# A nanobody against a bacterial toxin, one replacement after another

The starting design was a nanobody (VHH) modelled against a bacterial toxin, with its three CDRs and part of its framework lying across a patch made mostly of loops. Every structure and binding outcome here came from prediction, and none was measured.

Toxin sequence: MIANLLEVNQIKLSIQSKKNEVINFLEKLNAILCDNDFNADTDIILIRKKKKKEEEPFSTPYTLLDLDYDVSDVINRLKELTLEEYAETLIDKDDLNPPLLFVFGKELKEKQIYVKVKVKGNRRKHVLCVSFHYAKEKMSFPYA

Starting nanobody: EVQLVESGGGLVQAGGSLRLSCVASGITLNDHANAWYRQPPGNERDWVATILGDKTQYADSVKGRFTVSRDNAKNTLYLQMNSLEPEDTATYYCWDISSNIWGQGTLVTVSS

Here is the predicted structure of the unmutated complex.
């Protein structure tokens, strides 16, 4: 029945959010980033996850260095995100506490930037940007 | 046709217990991420619990009192609610995250 080609059930971690759900997310994101009281020290967290050498060019630290970007540059790119740049929604296997992670692709000249972001918090909401790095593979956009 | 149907809600005294069920049809919940949310009267939906494979996670307000589980043979998600408090009064919704389908909700009222 199952010998050496055991079919392993795979947990589905990627879904496609509806257009209105992506629009609602973008509205929440911009409500934080464009607030007159916005404070980059408290209202955005940018995760700088290192990767192994062969994947280093597709890491956030590498990408920020190569672009000569600081947090304010990342904030500006996040403000520019659109429905057409939406790629997918991911279940965060390391934090099952919603919200989910929204993935966007941002075109910068001749390269795509993989952006993975969510909005967290109750009263004082903040932006958690989990990824901001060169895309390893060409991204697809269901609403383009 | 994909459908999630919650049941098991009702009126219960504080300190009591209820078990909610969410029966799925048209999809198989095995290998999916599933969650319970609740919407207190006049408020937004709040996350309660998520199950993903063998992993579970709970909102701080329900940890130790609520248990999420799934019976794959019955294609049913459960929420066991113990030591209920009036603040647990809400409409409870199940969500199959992987297919992005919500149920219609079941009302839980906890009286003092």
């Amino acid at each position: 029945m199952i010998a050496n080609l055991l079919e392993v059930n795979q947990i589905k971690l990627s879904i496609q959010s509806k257009k209105n759900e992506v629009i609602n997310f973008l509205e929440k994101l911009n409500a934080i980033l464009c607030d007159n009281d916005f404070n980059a020290d408290t209202d955005i967290i940018l995760i700088r996850k290192k990767k192994k050498k062969e994947e280093e060019p597709f890491s956030t630290p590498y990408t920020l260095l190569d672009l000569d970007y600081d947090v304010s540059d990342v904030i500006n790119r996040l403000k520019e995100l659109t429905l057409e740049e939406y790629a997918e929604t991911l279940i965060d296997k390391d934090d099952l506490n919603p919200p989910l992670l929204f993935v966007f692709g941002k075109e910068l000249k001749e390269k795509q930037i993989y952006v993975k972001v969510k909005v967290k918090g109750n009263r004082r909401k903040h932006v958690l940007c989990v990824s901001f790095h060169y895309a390893k593979e060409k991204m697809s956009f269901p609403y383009a | 046709e994909v459908q999630l149907v919650e049941s098991g809600g009702g009126l219960v005294q504080a300190g009591g217990s209820l078990r909610l069920s969410c029966v799925a049809s048209g999809i198989t919940l095995n290998d999916h991420a599933n969650a319970w949310y609740r919407q207190p009267p006049g408020n937004e939906r709040d996350w309660v619990a998520t199950i993903l494979g063998d992993k579970t996670q709970y909102a701080d307000s329900v940890k130790g009192r609520f248990t999420v589980s799934r019976d794959n043979a019955k294609n049913t998600l459960y929420l066991q609610m113990n030591s209920l408090e009036p603040e647990d009064t809400a409409t409870y919704y199940c969500w199959d995250i992987s297919s992005n389908i919500w149920g219609q909700g079941t009302l839980v009222t906890v009286s003092s």

Numbering is sequential along each chain and follows no antibody scheme. In CDR2, T50, K55 and Q57 hydrogen-bonded to the backbone of the toxin's K93–N97 loop, while L52 and framework W47 lay against toxin L96. Binder A33, W95 and I97 between them covered toxin I91 and L100. Binder D31 and N100 hydrogen-bonded to toxin K12 and E21, respectively.

Each trial was built on and compared with the template, meaning the best design up to that point.

## CDR3 and CDR1

Trial 1, N100Y, ranked worse than the template. The CDR3 asparagine had hydrogen-bonded to E21 on a toxin helix, and the variant could not be placed reliably. Tyrosine may have been too long to reproduce that bond.

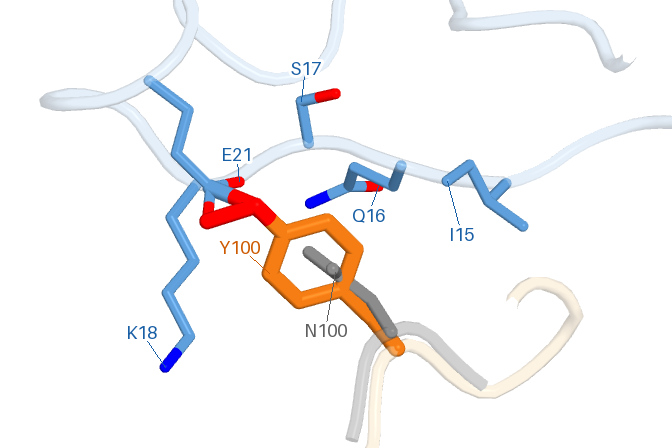
N100Y near toxin I15, K18 and E21, with the old side chain in gray, the new one in orange and toxin residues in blue. In every panel, a dashed line is a polar contact in that particular model; some don't hold up in repeat predictions, and the text doesn't count them.

In trial 2, I97S was predicted to destabilize the complex severely. Isoleucine had rested against I91 and L100 on the toxin's strands, and with serine no dependable binding arrangement emerged. A small polar side chain probably left that hydrophobic patch poorly covered.

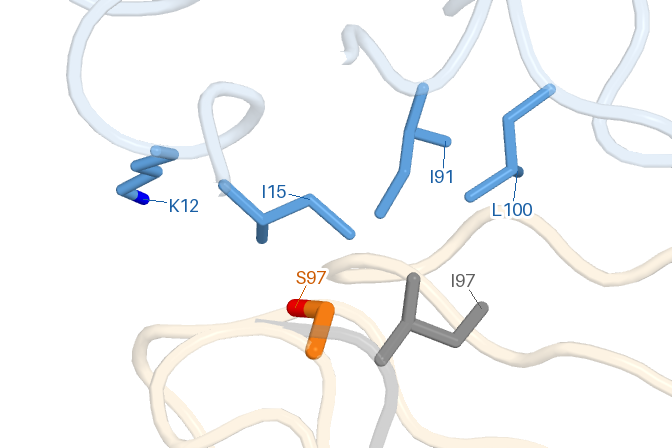
I97S with toxin K12, I15, I91 and L100.

Trial 3 made D31N, which was computed to be favorable and entered the template. The CDR1 aspartate had shared a backbone-to-backbone hydrogen bond with toxin K12, whereas asparagine only brushed toxin Q10, I11 and K12, so these contacts did not explain the gain. In the new template, binder I97 lay against toxin I91 and P99, and binder T50 also reached that proline.

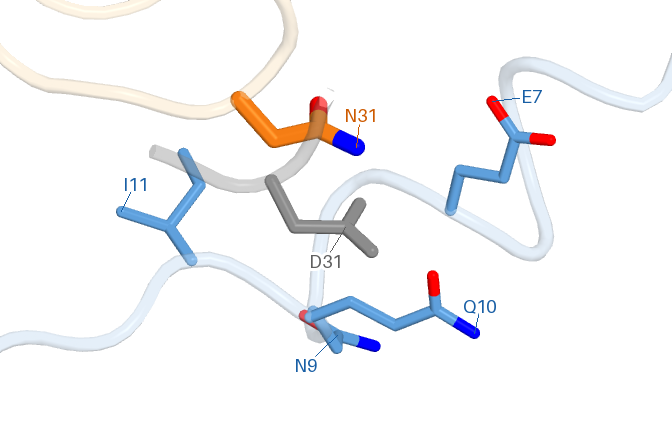
D31N beside toxin E7, N9, Q10 and I11.

## Around the toxin's L96 loop and I91 strand

Q57H+N100E, trial 4, gave a much poorer predicted binder. Binder Q57 had leaned on toxin L96 and bonded to the backbone there and at toxin N97, but the variant found no clear position. Histidine might have missed those bonds, and glutamate might have repelled toxin E21; the two effects could not be separated.

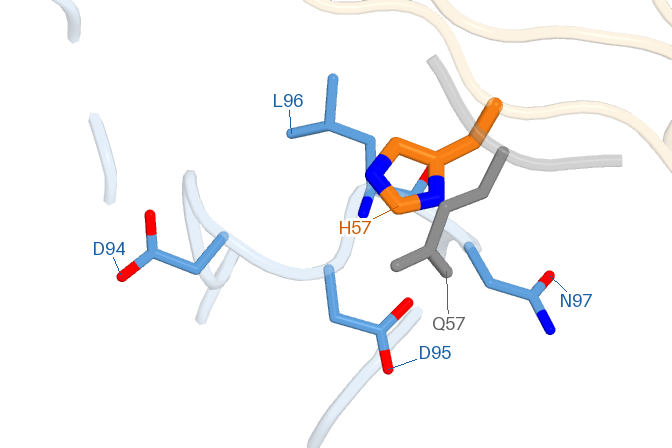
Q57H beside toxin D94, D95, L96 and N97.

Trial 5 combined Y58H+I97Y and ranked far worse. Binder Y58 had only grazed toxin N97, while binder I97 had fitted against toxin I91 and P99. The new contacts were uncertain. Crowding by the tyrosine ring was plausible, though Y58H may have contributed.

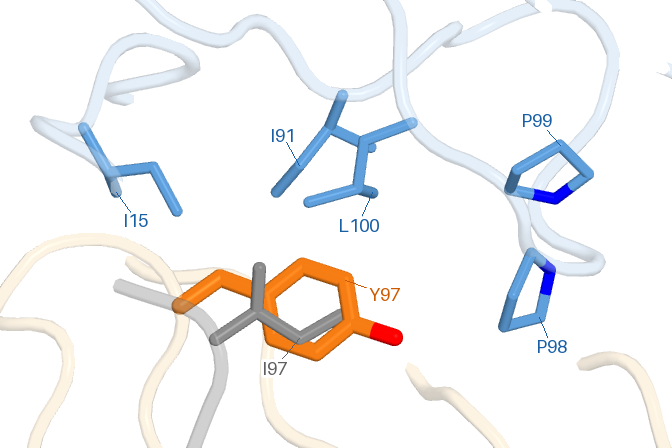
I97Y among toxin I15, I91, P98, P99 and L100.

In trial 6, N31L+T50L was predicted to be highly damaging. Binder N31 had made only light contact, but T50 had both bonded to the backbone of toxin L96 and nestled against toxin L96 and P99. Leucine lacks the hydroxyl for such a bond. That was a possible cause, although the variant had no reliable placement and neither replacement was tested alone.

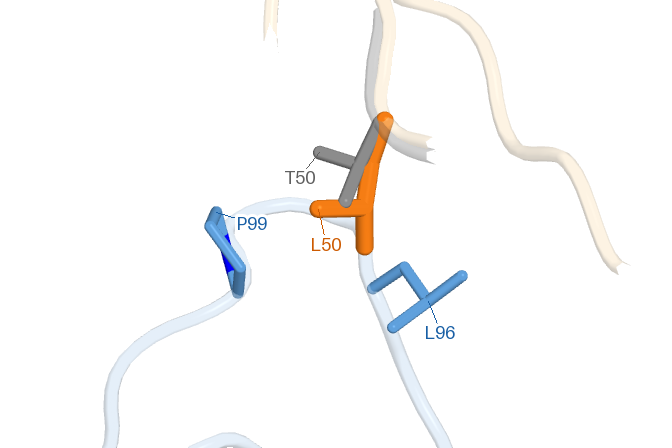
T50L near toxin L96 and P99, with the variant laid onto the earlier design's pose.

## CDR1 and the CDR2 turn

H32N, in trial 7, was computed to be strongly unfavorable. This CDR1 histidine had held no consistent contact with the toxin, and the variant's position was unresolved, so contacts offered no explanation. The ring may have helped shape the binder's own loop.

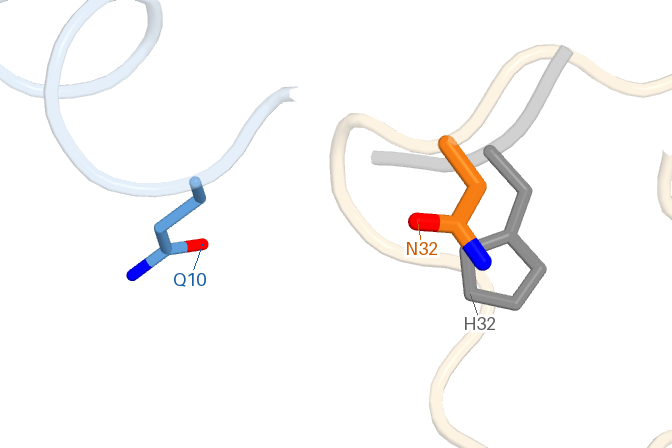
H32N with toxin Q10.

Trial 8, D54G, was predicted to be tolerated, ranking about level with the template, which stayed unchanged. Neither aspartate nor glycine engaged the toxin steadily, suggesting that this CDR2 side chain was dispensable.

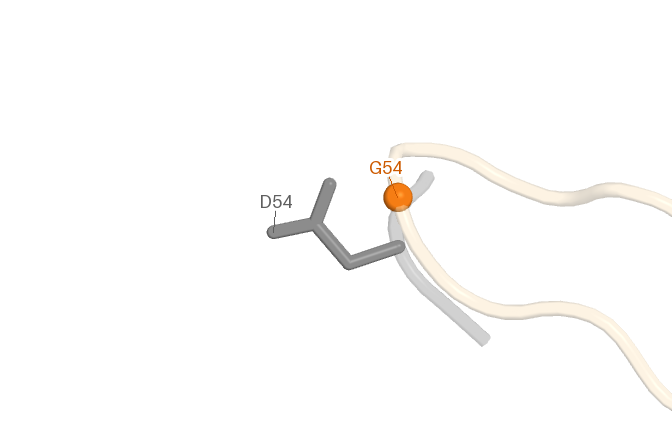
D54G, with no toxin residue close enough to be drawn.

## Where CDR2 and CDR3 meet the toxin

Trial 9 introduced T50H+S98T and was predicted to destabilize the complex greatly. Binder S98 had only skimmed toxin K12, I15 and I91, and the variant's contacts could not be trusted. As in trial 6, a larger residue displaced the threonine that bonded to the toxin backbone. This suggested a need for a small hydrogen-bonding side chain at binder position 50, without clearing S98T.

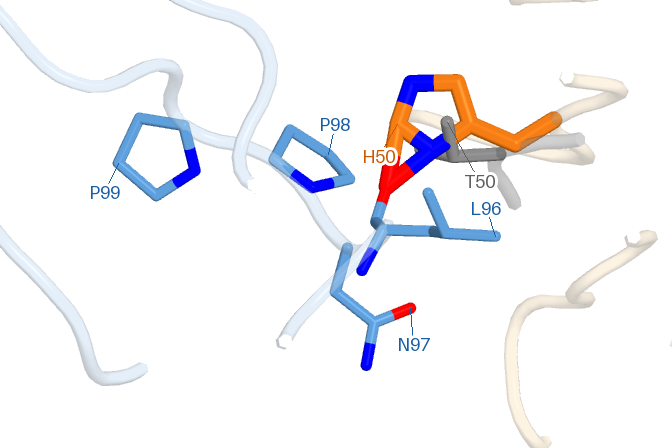
T50H beside toxin L96, N97, P98 and P99.

With I97G+S98L, trial 10 ranked far worse. Glycine removed the side chain that had covered toxin I91 and P99, and no convincing complex formed in the model. If that loss was the cause, as I97S would suggest, a leucine next door did not make up for it.

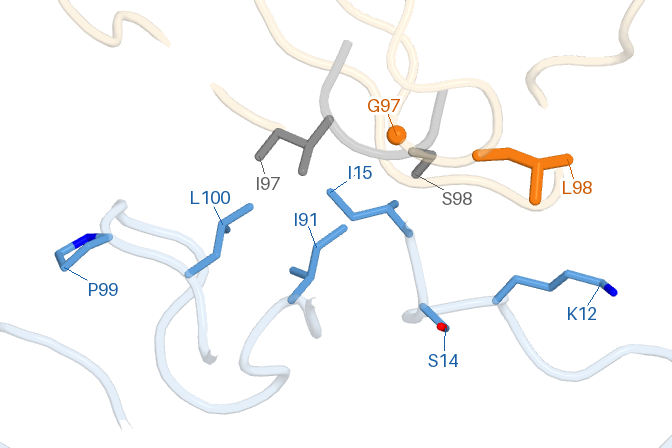
I97G+S98L with toxin K12, I15, I91, P99 and L100.

K55Y made trial 11 a much poorer predicted binder. Lysine had hydrogen-bonded to the backbone of toxin K93, whereas the tyrosine variant had no well-defined fit. A rigid ring probably could not follow lysine's path to that backbone, and losing a positive charge near toxin D94 may also have mattered.

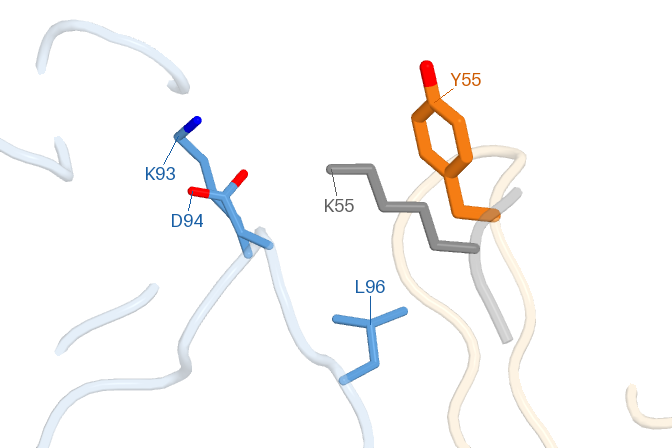
K55Y beside toxin K93, D94 and L96.

In trial 12, Q57F+S98D was computed to be very unfavorable. Phenylalanine could not supply glutamine's hydrogen bonds to the toxin loop, and aspartate put a charge where serine had been near hydrophobic toxin I15 and I91. Either could have hurt, and the variant's placement was too uncertain to say more.

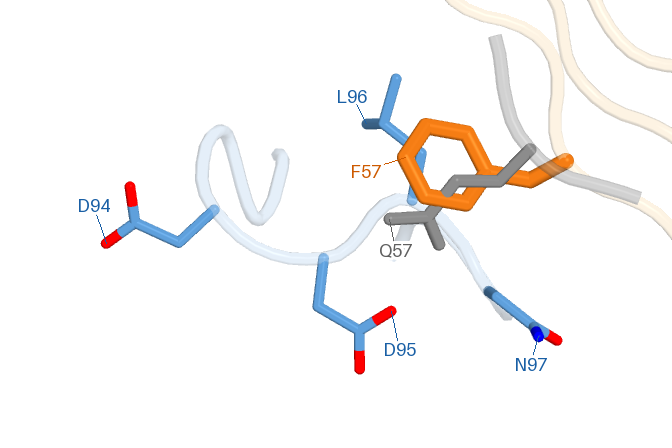
Q57F alongside toxin D94, D95, L96 and N97.

Trial 13, D54G+S98N, was predicted to stabilize the complex, and both replacements were carried forward. Where serine had made only glancing contact, binder N98 hydrogen-bonded to the backbone of toxin K12, while G54 just reached toxin E7. In the framework, D46 gained contact with toxin N122, and W47 gained a backbone hydrogen bond to it. Since D54G alone had been neutral on the same template, S98N was the likely driver, perhaps because its amide reached farther than serine's hydroxyl. Help from the glycine remained possible.

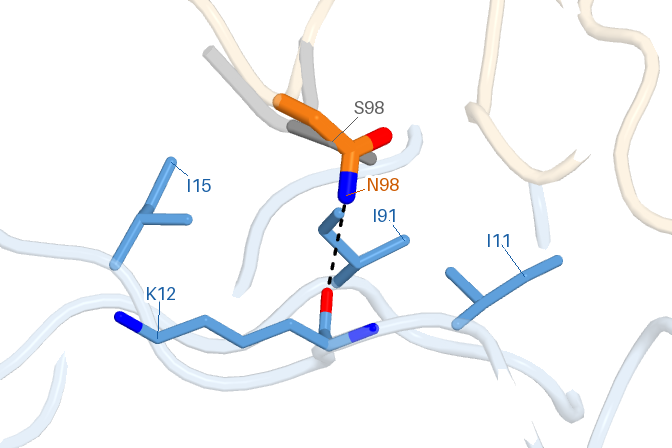
S98N with toxin I11, K12, I15 and I91.

## Along CDR2 and neighboring CDR1

G53P+T56E, trial 14, ranked about the same as the template and was not kept. Proline retained glycine's faint contact with toxin V8 and I11, though not E7, and glutamate brushed toxin L96 as threonine had. Binder K55 gained a hydrogen bond to the backbone of toxin D94, and Q57 gained one to toxin D95. However, Q57 lost its bond to the backbone of toxin N97, and binder W47 lost contact with toxin P98. These changes may have cancelled out.

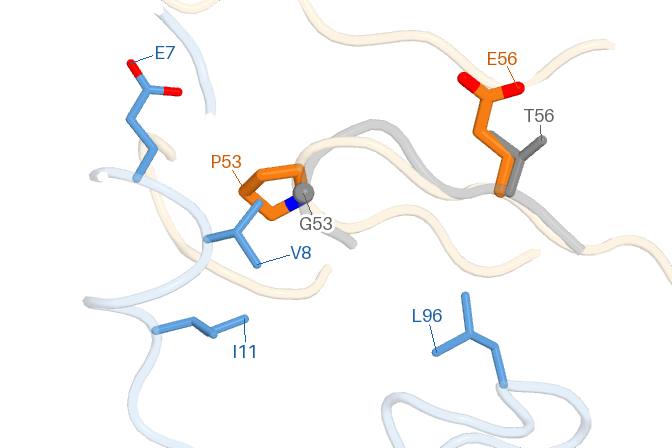
G53P+T56E with toxin E7, V8, I11 and L96.

In trial 15, N30I+T56I was predicted to be advantageous, and the pair joined the template. Binder position 30 had no lasting toxin contact before or after, and position 56 still only grazed toxin L96. Binder Q57 even lost its bond to the backbone of toxin N97. The contacts did not account for the improvement, and neither isoleucine could be credited separately.

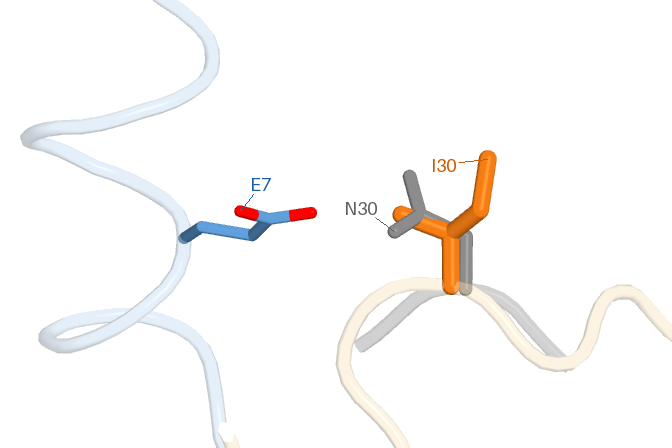
N30I with toxin E7.

Trial 16, Q57R, ranked worse. Arginine still lay against toxin L96 but lacked glutamine's hydrogen bond to that residue's backbone, and binder T50 lost contact with toxin P99. Together with the histidine and phenylalanine variants, this suggested that glutamine's length and amide suited the loop.

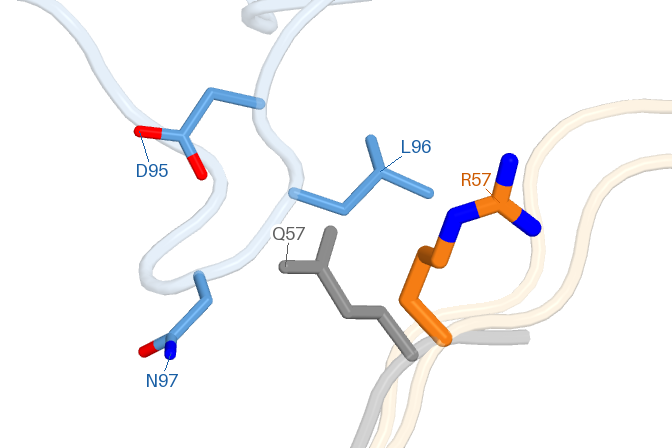
Q57R beside toxin D95, L96 and N97.

## The interface as a whole

The best design was the template from trial 15, carrying N30I+D31N+D54G+T56I+S98N. It ranked far better than the start, and its interface, which included a salt bridge from framework E44 to toxin K125, was predicted with confidence.

Final nanobody: EVQLVESGGGLVQAGGSLRLSCVASGITLINHANAWYRQPPGNERDWVATILGGKIQYADSVKGRFTVSRDNAKNTLYLQMNSLEPEDTATYYCWDINSNIWGQGTLVTVSS

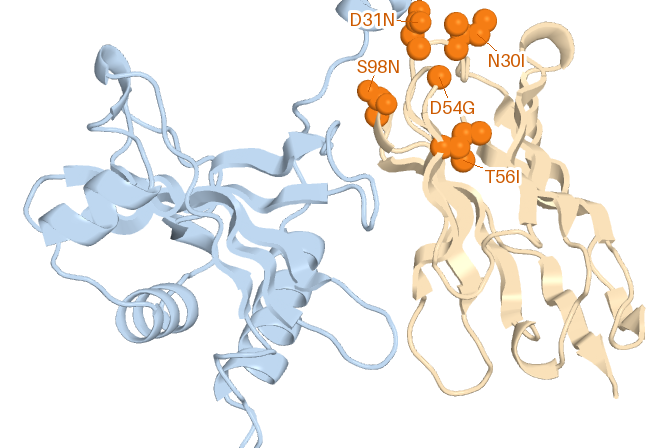
The whole final complex, with the toxin in pale blue, the binder in pale orange and side chains that differ from the start as orange spheres.

The predictions favored a binder that hydrogen-bonded to the toxin's loop backbone while covering the hydrophobic side chains nearby. In CDR2, that meant a small hydroxyl-bearing T50, a long, positive K55 and an amide-bearing Q57, gathered with nonpolar L52 and framework W47 around toxin L96. In CDR3, it meant aliphatic I97 against toxin I91 and P99, and short amides at N98 and N100 for the toxin's K12 backbone and E21. Binder A33 and W95 covered the toxin's strands, although they, like W47 and L52, were never varied.

Binder positions 30, 31, 53, 54 and 56 accepted at least some change. The predictions argued against rings at 55, 57 or 100, arginine at 57, bulk at 50, and either shrinking I97 or making it aromatic, though several of those lessons rested on paired replacements. They also favored keeping binder H32, even though it had no steady contact with the toxin.